# Tuning a minibinder against a speriolin C-terminal domain protein

The target was a speriolin C-terminal domain-containing protein from Euteleosteomorpha, possibly just one domain of it: LLGEIAYQLDKRILCYIFQGHRRLYGFTLLNIPDKIIEVSTHPLTGKVDEGYRFHLNQRYISLMEDLKQLGYKATLHPTLSEFIVNSYGILSQKPGNGCIWREAYNDPDLLRQWITTAVPPYLEKEVHIFLNCLCYMAGKDEKPLLIW

The starting design was a 74-residue minibinder: VKEFESEEEILFYLRRFLRQLMRLFKAAKKEGSSGIIEFAKHEFKKFYRRHKRYVKSGDSYLRRLYNRLKRLMQ

This is the structural model for those sequences.
């Protein structure tokens, strides 16, 4: 579950910044500036659409400022989430339709209780930051807290 | 997660794990995050407990990574 929360947040950030792009293979939170240039560059001419590049950069900067108010540090948390996902994995099986656990995975108060009981005390603050950011992103895109 | 088919695949994963852990530890030290520092130290001890035979087995690159990270965490 820890890896799923970290993964979902990373995906929501990438999807928000690169709206309208359907395939984000190889995109990470660590290569966003490079990928902004890449998607703004015409594949045949090599000409950079500077207006679009500027637009995406502003979206990235604005989002990072919003998340910073929740405690998210762009210099630290992308590295933490990468480690967590690679080390702990994500949920391989999504909750089934009509399963009561599906409702629990979309209830931020139950997830906060899970953090208190299951996450080591030294990491609780960081996992709360991830969850708060995920709640913020879910509010922005009007989608469930976890997307399956 | 795929099953590892060979010792080389296992060593590749272990080397990557230590590099990622080193990057995380350095970032946490720079930002002053005591919680993430403690997390990284815990993961490092767990790594040795689980994989010590590979650290000892003579892959010099893995051993150099391990020793470097051990020094950084002291």
């Amino acid at each position: 579950l820890l890896g799923e929360i970290a993964y979902q947040l990373d995906k929501r950030i990438l999807c928000y910044i690169f709206q309208g792009h359907r395939r984000l293979y190889g995109f990470t939170l660590l290569n966003i500036p490079d990928k902004i240039i890449e998607v703004s560059t015409h594949p045949l001419t090599g000409k950079v659409d500077e207006g679009y590049r500027f637009h995406l950069n502003q979206r990235y900067i604005s989002l990072m400022e919003d998340l910073k108010q929740l405690g998210y540090k762009a210099t630290l948390h992308p590295t933490l989430s990468e480690f967590i996902v690679n080390s702990y994995g994500i949920l391989s099986q999504k909750p089934g339709n009509g399963c009561i656990w599906r409702e629990a995975y979309n209830d931020p108060d139950l997830l906060r209780q899970w953090i208190t009981t299951a996450v080591p005390p030294y990491l609780e603050k960081e996992v709360h930051i991830f969850l708060n950011c995920l709640c913020y992103m879910a509010g922005k895109d009007e989608k469930p807290l976890l997307i399956w | 997660v795929k099953e590892f088919e060979s010792e080389e695949e296992i060593l590749f994963y272990l080397r990557r794990f230590l590099r990622q852990l080193m990057r995380l530890f350095k970032a946490a030290k720079k930002e002053g995050s005591s919680g993430i520092i403690e997390f990284a130290k815990h993961e490092f001890k767990k790594f040795y407990r689980r994989h010590k035979r590979y650290v000892k087995s003579g892959d010099s690159y893995l051993r150099r990574l391990y020793n470097r990270l051990k020094r950084l965490m002291q």

The site was largely helical. Target residues L80, F83, I84, Y88, Y122 and L123, together with L76 in a loop, offered a hydrophobic surface, while T75, T79, E82, N86 and E126 supplied polar groups.

The binder met this site with two helices. On helix 1, F17, L21 and L24 lay against target F83, while Q20, R23 and E31 made polar contacts. Helix 2 contributed I36, E38, F39 and E43.

Every structure and outcome here reflects a computed view of the interface rather than a lab measurement. Each variant was built from the parent, meaning the best design up to that point, and all mutations were in the binder.

## 1. E31S and F39T

This variant's predicted binding fell far short of the parent's. On helix 2, F39 had reached across target L80, F83, I84, Y88, Y122 and L123. Threonine reached only Y122 and L123, although it added a hydrogen bond to the Y122 backbone. On helix 1, S31 stayed against target L76 but lost the glutamate's hydrogen bond to T75. Removing the aromatic ring was probably the larger cost, but the two changes were not separated.

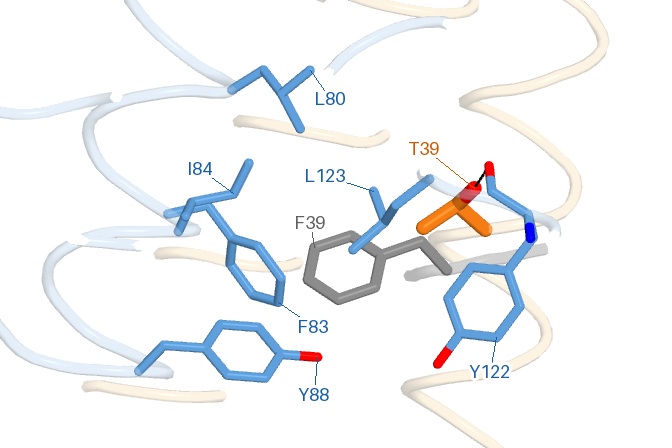
F39T beside target L80, F83, I84, Y88, Y122 and L123, with the old side chain in gray, the new one in orange and target residues in blue. The close-ups each come from a single predicted structure, whose polar contacts are dashed; a bond that most other predictions lack is treated as absent in the text.

## 2. R23K, E38N and F39R

Bearing these mutations, the binder was predicted to bind much less strongly. In the parent, R23 formed a salt bridge with target E82, E38 rested on target Y122, and F39 covered the hydrophobic patch. The variant could not be placed reliably, so its contacts were unknown. A charged arginine would plausibly be costly to bury where phenylalanine had sat.

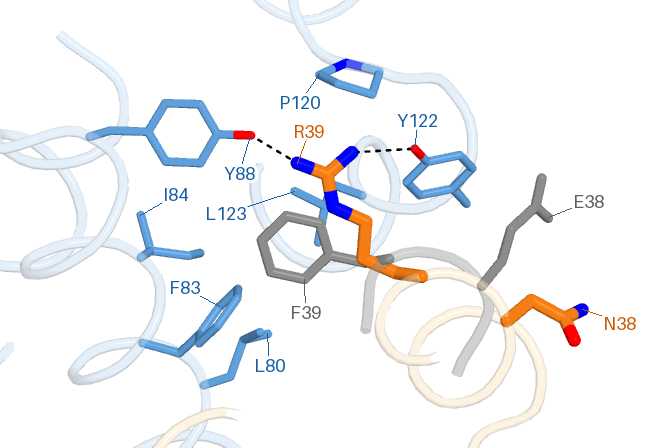
F39R and E38N, with target residues including L80, F83, Y88, Y122 and L123.

## 3. Q20F, F39S and E43N

With these changes, predicted binding weakened sharply. Binder Q20 had hydrogen-bonded to target N86, and E43 to target Y88. Both were replaced while F39 shrank to a small polar serine, and no dependable binding arrangement emerged. Threonine, arginine and serine at position 39 had now all accompanied large losses, suggesting a need for hydrophobic bulk, although none was tested alone.

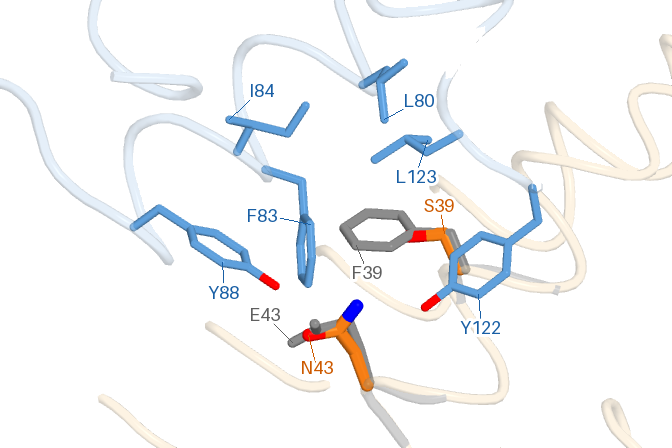
F39S and E43N laid onto the parent's pose, near target L80, F83, I84, Y88, Y122 and L123.

## 4. L24S and H42W

When the binder carried this pair, its predicted affinity fell steeply. L24 on helix 1 had nestled against target T79, L80 and F83, whereas serine only grazed T79 and L80. On helix 2, W42 made fuller contact with target Y122 than histidine had. Elsewhere, binder S33 lost its hydrogen bond to target E126. The extra packing from tryptophan apparently could not make up for the missing leucine.

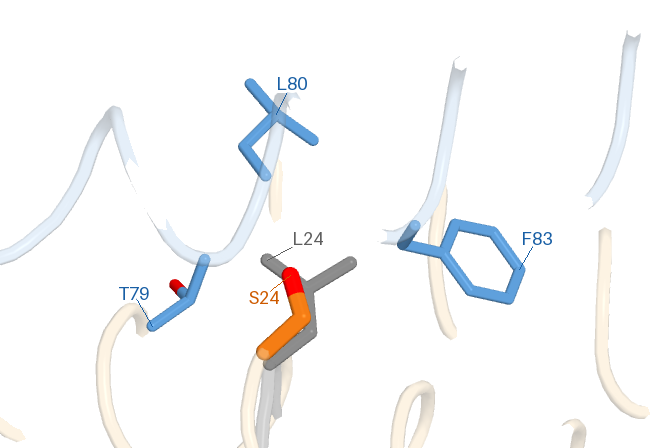
L24S with target T79, L80 and F83.

## 5. L24P, A28Q and E31K

This variant underperformed the parent by a wide margin in predicted binding. The mutations, all in helix 1, replaced the well-packed L24, an alanine that skimmed target L76, and the glutamate bonded to target T75. The resulting complex was too uncertain to read contacts from. Proline lacks the backbone NH that helical hydrogen bonding needs, so distortion of the helix was one possible cause.

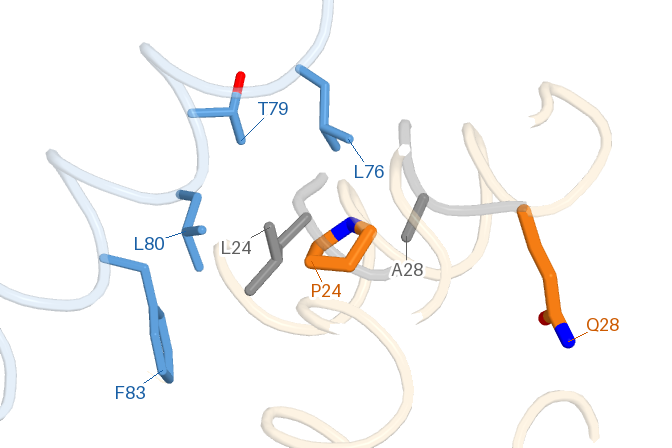
L24P and A28Q superimposed on the parent's pose, with target L76, T79, L80 and F83.

## 6. R23F and A28K

With these two helix 1 substitutions, the binder was expected to hold the target far less tightly. R23 had lain along target T79 and paired with E82, a charge interaction that phenylalanine cannot make. Lysine at position 28 may also have crowded target L76, which alanine had only brushed. Both ideas remained tentative because the variant had no trustworthy placement.

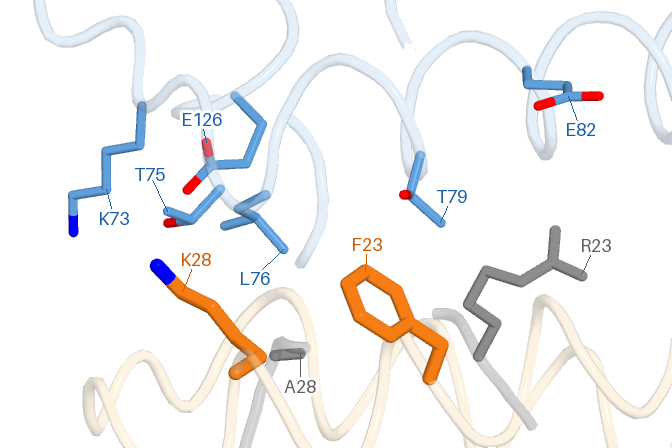
R23F and A28K with target K73, T75, L76, T79, E82 and E126.

## 7. L24I and I36V

With this pair, modelled binding weakened. Both positions kept their partners: target T79, L80 and F83 for I24, and target L76, L80 and E126 for V36 on helix 2. Their neighbours changed, however. Binder Q20 lost its hydrogen bond to target N86 and R23 its salt bridge to target E82, while A27 gained contact with target L76. The beta-branched replacements may have shifted the helices enough to disturb those polar pairs.

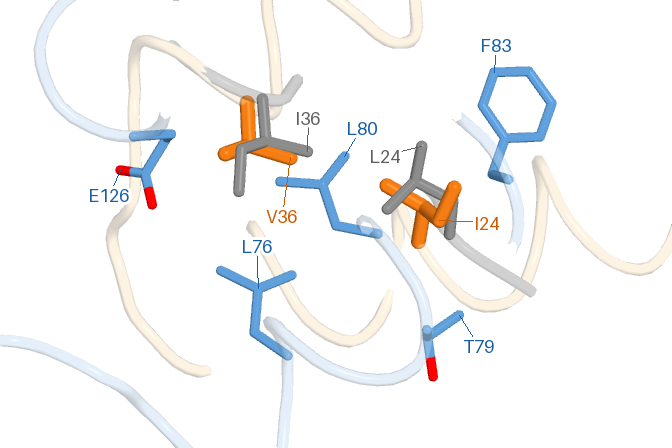
I36V and L24I against target L76, T79, L80, F83 and E126.

## 8. Y13H and E31F

Once the binder carried these mutations, its computed affinity fell. F31 spread over target K73, T75 and L76, but could not keep the glutamate's hydrogen bond to T75. Earlier in helix 1, H13 lost the tyrosine's faint contact with target N86. The partly polar target loop may suit a hydrogen-bond acceptor better than a ring, though Y13H could also have contributed.

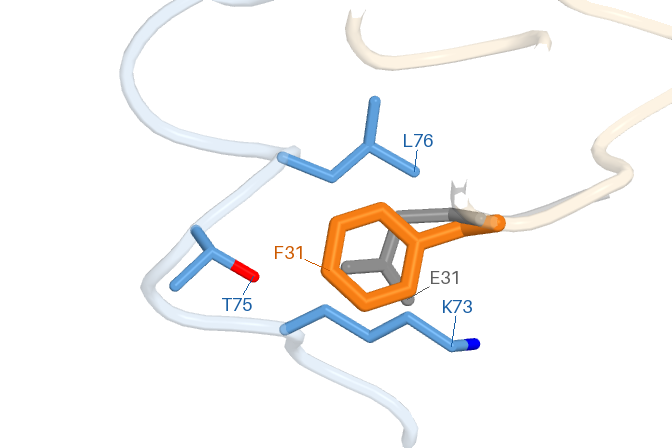
E31F beside target K73, T75 and L76.

## 9. L21F, A27L and S33D

This variant's predicted binding trailed the parent's badly. S33, in the loop between the two binder helices, had hydrogen-bonded to target E126. Aspartate instead put a negative charge beside that glutamate, making repulsion a likely contributor. On helix 1, F21 still met target F83, and L27 leaned on target T79 where alanine had only grazed T75 and L76. Their added bulk may have mattered too.

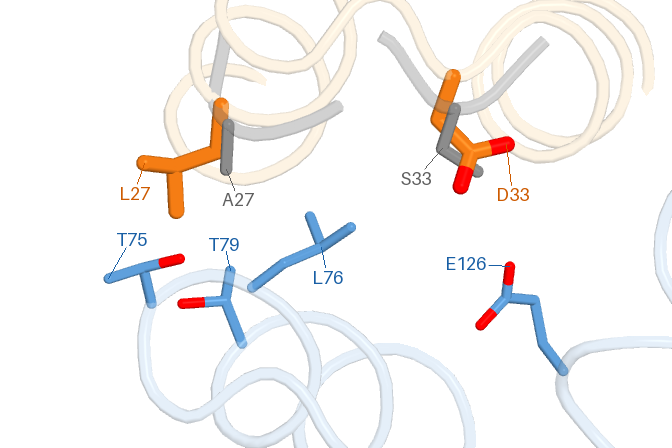
S33D and A27L with target T75, L76, T79 and E126.

## 10. E31R, E38A and H42Q

Bearing these substitutions, the binder was predicted to bind less strongly. R31 kept contact with target L76, but lost the hydrogen bond to T75 and brought a positive charge near target K73. On helix 2, A38 preserved the contact with target Y122, and Q42 met that ring more fully than histidine had. The charge reversal at position 31 was therefore the most visible suspect.

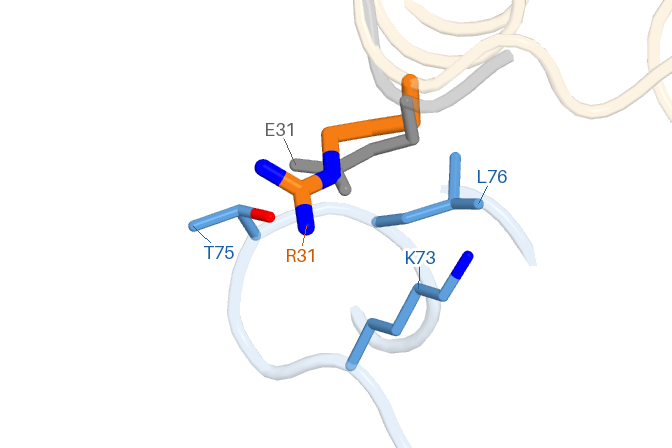
E31R beside target K73, T75 and L76.

## 11. L21F and R23H

With this pair, computed binding weakened greatly. The shorter H23 scarcely reached target T79 and made no salt bridge with E82, a plausible source of the loss. F21 sat against target F83 just as leucine had. Still, both variants containing L21F had fared very poorly, so keeping that contact did not prove the larger ring harmless.

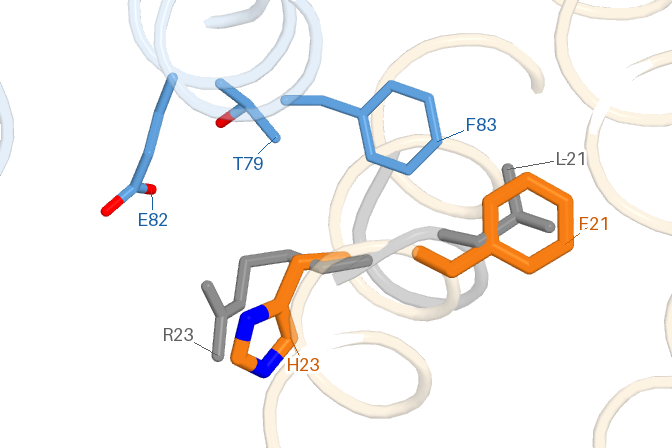
R23H and L21F with target T79, E82 and F83.

## 12. E31K, E38K and K46L

When the binder carried these changes, its expected affinity dropped. K31 still hydrogen-bonded to target T75 and touched L76, and K38 still lay on target Y122. L46, on helix 2, gave up only a marginal contact with target Y88. The contacts did not explain the decline, although two charge reversals could have had longer-range effects.

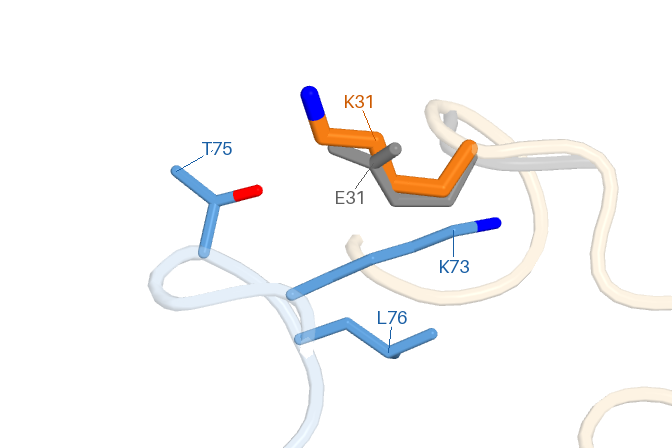
E31K beside target K73, T75 and L76.

## 13. Q20K, L24Y and E43Q

This variant greatly underperformed the parent in modelled binding. Y24 kept the leucine's partners and added hydrogen bonds to the backbone of target L76 and L80. K20 left target N86 to touch F83 and pair with E82, while binder R23 lost its own bridge to E82. Q43 lost the hydrogen bond to target Y88 and most of its packing, and binder S33 switched from target E126 to K73. The new bonds seemed to come at the expense of a better existing arrangement.

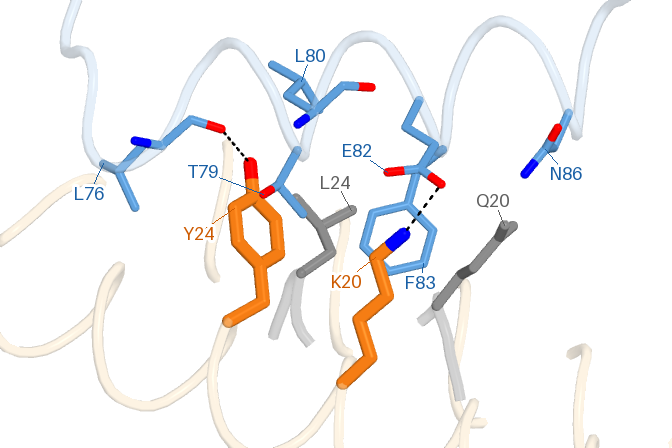
L24Y and Q20K with target L76, T79, L80, E82, F83 and N86.

## 14. K2P and E3H

Bearing these mutations, the binder was predicted to bind more strongly. Both positions lay in its N-terminal loop, and neither made sustained contact with the target before or after. Direct contacts thus offered no explanation, though an effect on the binder's own conformation was conceivable. This variant became the parent, carrying K2P and E3H forward.

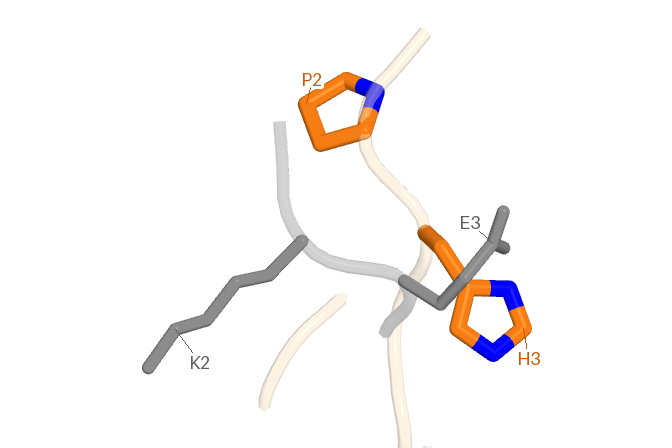
K2P and E3H, with the old binder laid onto the new pose and no target residue close enough to draw.

## 15. L21Y and A27G

With this pair, predicted binding became much weaker than the new parent's. Y21 remained against target F83, G27 kept only a glancing contact with target L76, and binder Q20 no longer packed against target N86. These modest changes did not fully account for so large a loss. Tyrosine may have fitted poorly in the leucine's space, and flexible glycine may have destabilized helix 1.

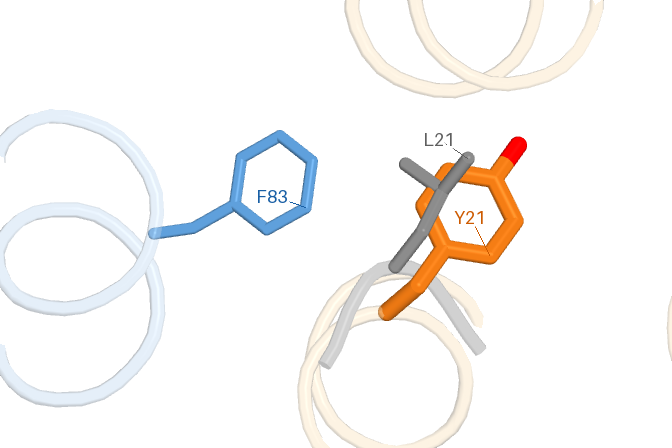
L21Y next to target F83.

## 16. F17V, Q20I and I36V

Once the binder carried these mutations, its predicted affinity rose. I20 traded the glutamine's hydrogen bond to target N86 for broader packing across E82, F83 and N86. V17 only skimmed target F83, N86 and S87, where phenylalanine had pressed on F83. Nearby, binder Y13 gained a hydrogen bond to the backbone of target N86, and R16 a salt bridge with target E82.

V36 kept the isoleucine's partners, while binder S33 lost its bond to target E126. Because I36V had also appeared in the weaker variant 7, the reshaping of helix 1 seemed the likelier source of the gain, though no mutation was isolated. All three passed into the new parent.

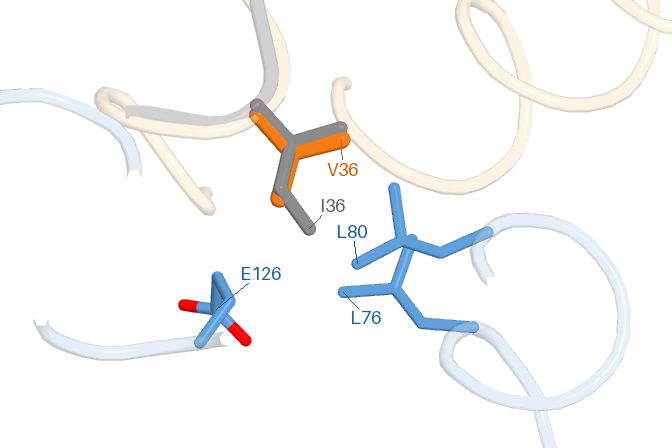
I36V with target L76, L80 and E126.

## 17. L21T and V36M

This variant's computed binding lagged far behind the parent's. The smaller, more polar T21 nearly lost touch with target F83. M36 kept the valine's partners, but binder F39 came away from target L80, E38 from target Y122, and R16 lost its bridge to target E82. Threonine may have left a gap while the longer methionine nudged helix 2 out of place.

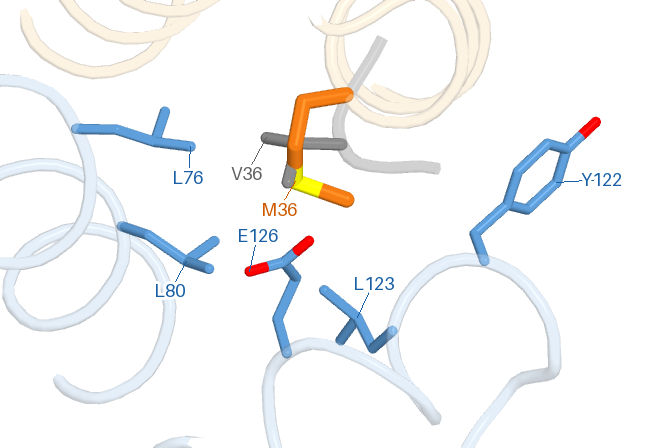
V36M with target L76, L80, Y122, L123 and E126.

## 18. Y13W and K46R

Bearing this pair, the binder was predicted to bind with about the same strength. W13 preserved the hydrogen bond to the backbone of target N86, and R46 settled against target Y88, which lysine had hardly reached. Binder R16 lost its salt bridge with target E82 but gained packing on N86. These exchanges may have cancelled out, and neither mutation was kept.

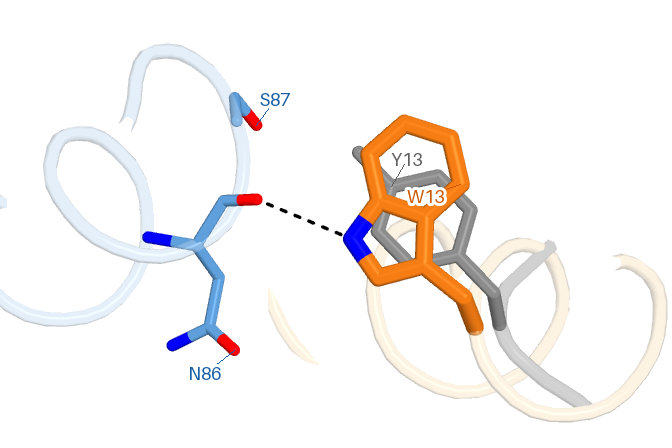
Y13W beside target N86 and S87.

## What this target wants from a binder

Variant 16 was the best design overall, with better predicted binding than the start. It carried K2P, E3H, F17V, Q20I and I36V.

Its sequence was: VPHFESEEEILFYLRRVLRILMRLFKAAKKEGSSGVIEFAKHEFKKFYRRHKRYVKSGDSYLRRLYNRLKRLMQ

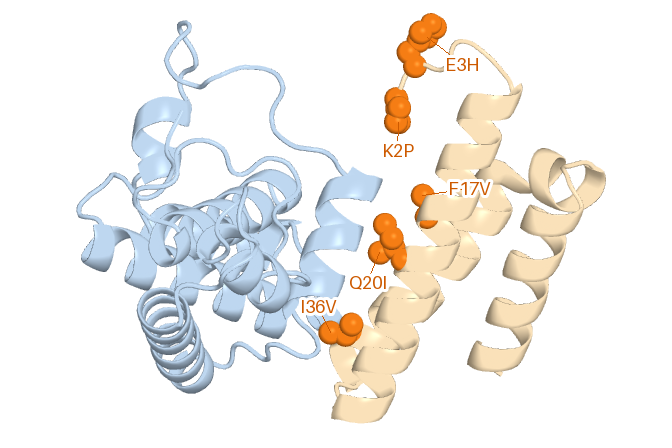
The final complex, with the target in pale blue, the binder in pale orange and side chains that differ from the start as orange spheres.

Its confidently predicted interface centred on the hydrophobic surface around target L80 and F83. Since mutations always came in groups, the preferences of individual positions remain inferences.

The predictions favored phenylalanine at binder position 39, spanning target L80, F83, I84, Y122 and L123, and leucines at 21 and 24 against target F83. Position 36 accommodated isoleucine or valine beside target L76 and L80. Isoleucine at 20 did well in the company of a small valine at 17.

Around that core, they favored matched polar partners: binder R23 for target E82, E31 for target T75 near K73, and E43 for target Y88. The best design also used binder Y13 and R16 to reach target N86 and E82, although tryptophan at 13 and the loss of the R16 bridge appeared tolerable.

The predictions argued against small or polar replacements at 21, 24 and 39, aromatic rings at 21 and 24, and proline or glycine within helix 1. They also disfavored long side chains at 28, replacing R23, a positive charge at 31, and a negative charge at 33 beside target E126. Extra contacts rarely compensated for disturbing the hydrophobic core or the polar pairs around it.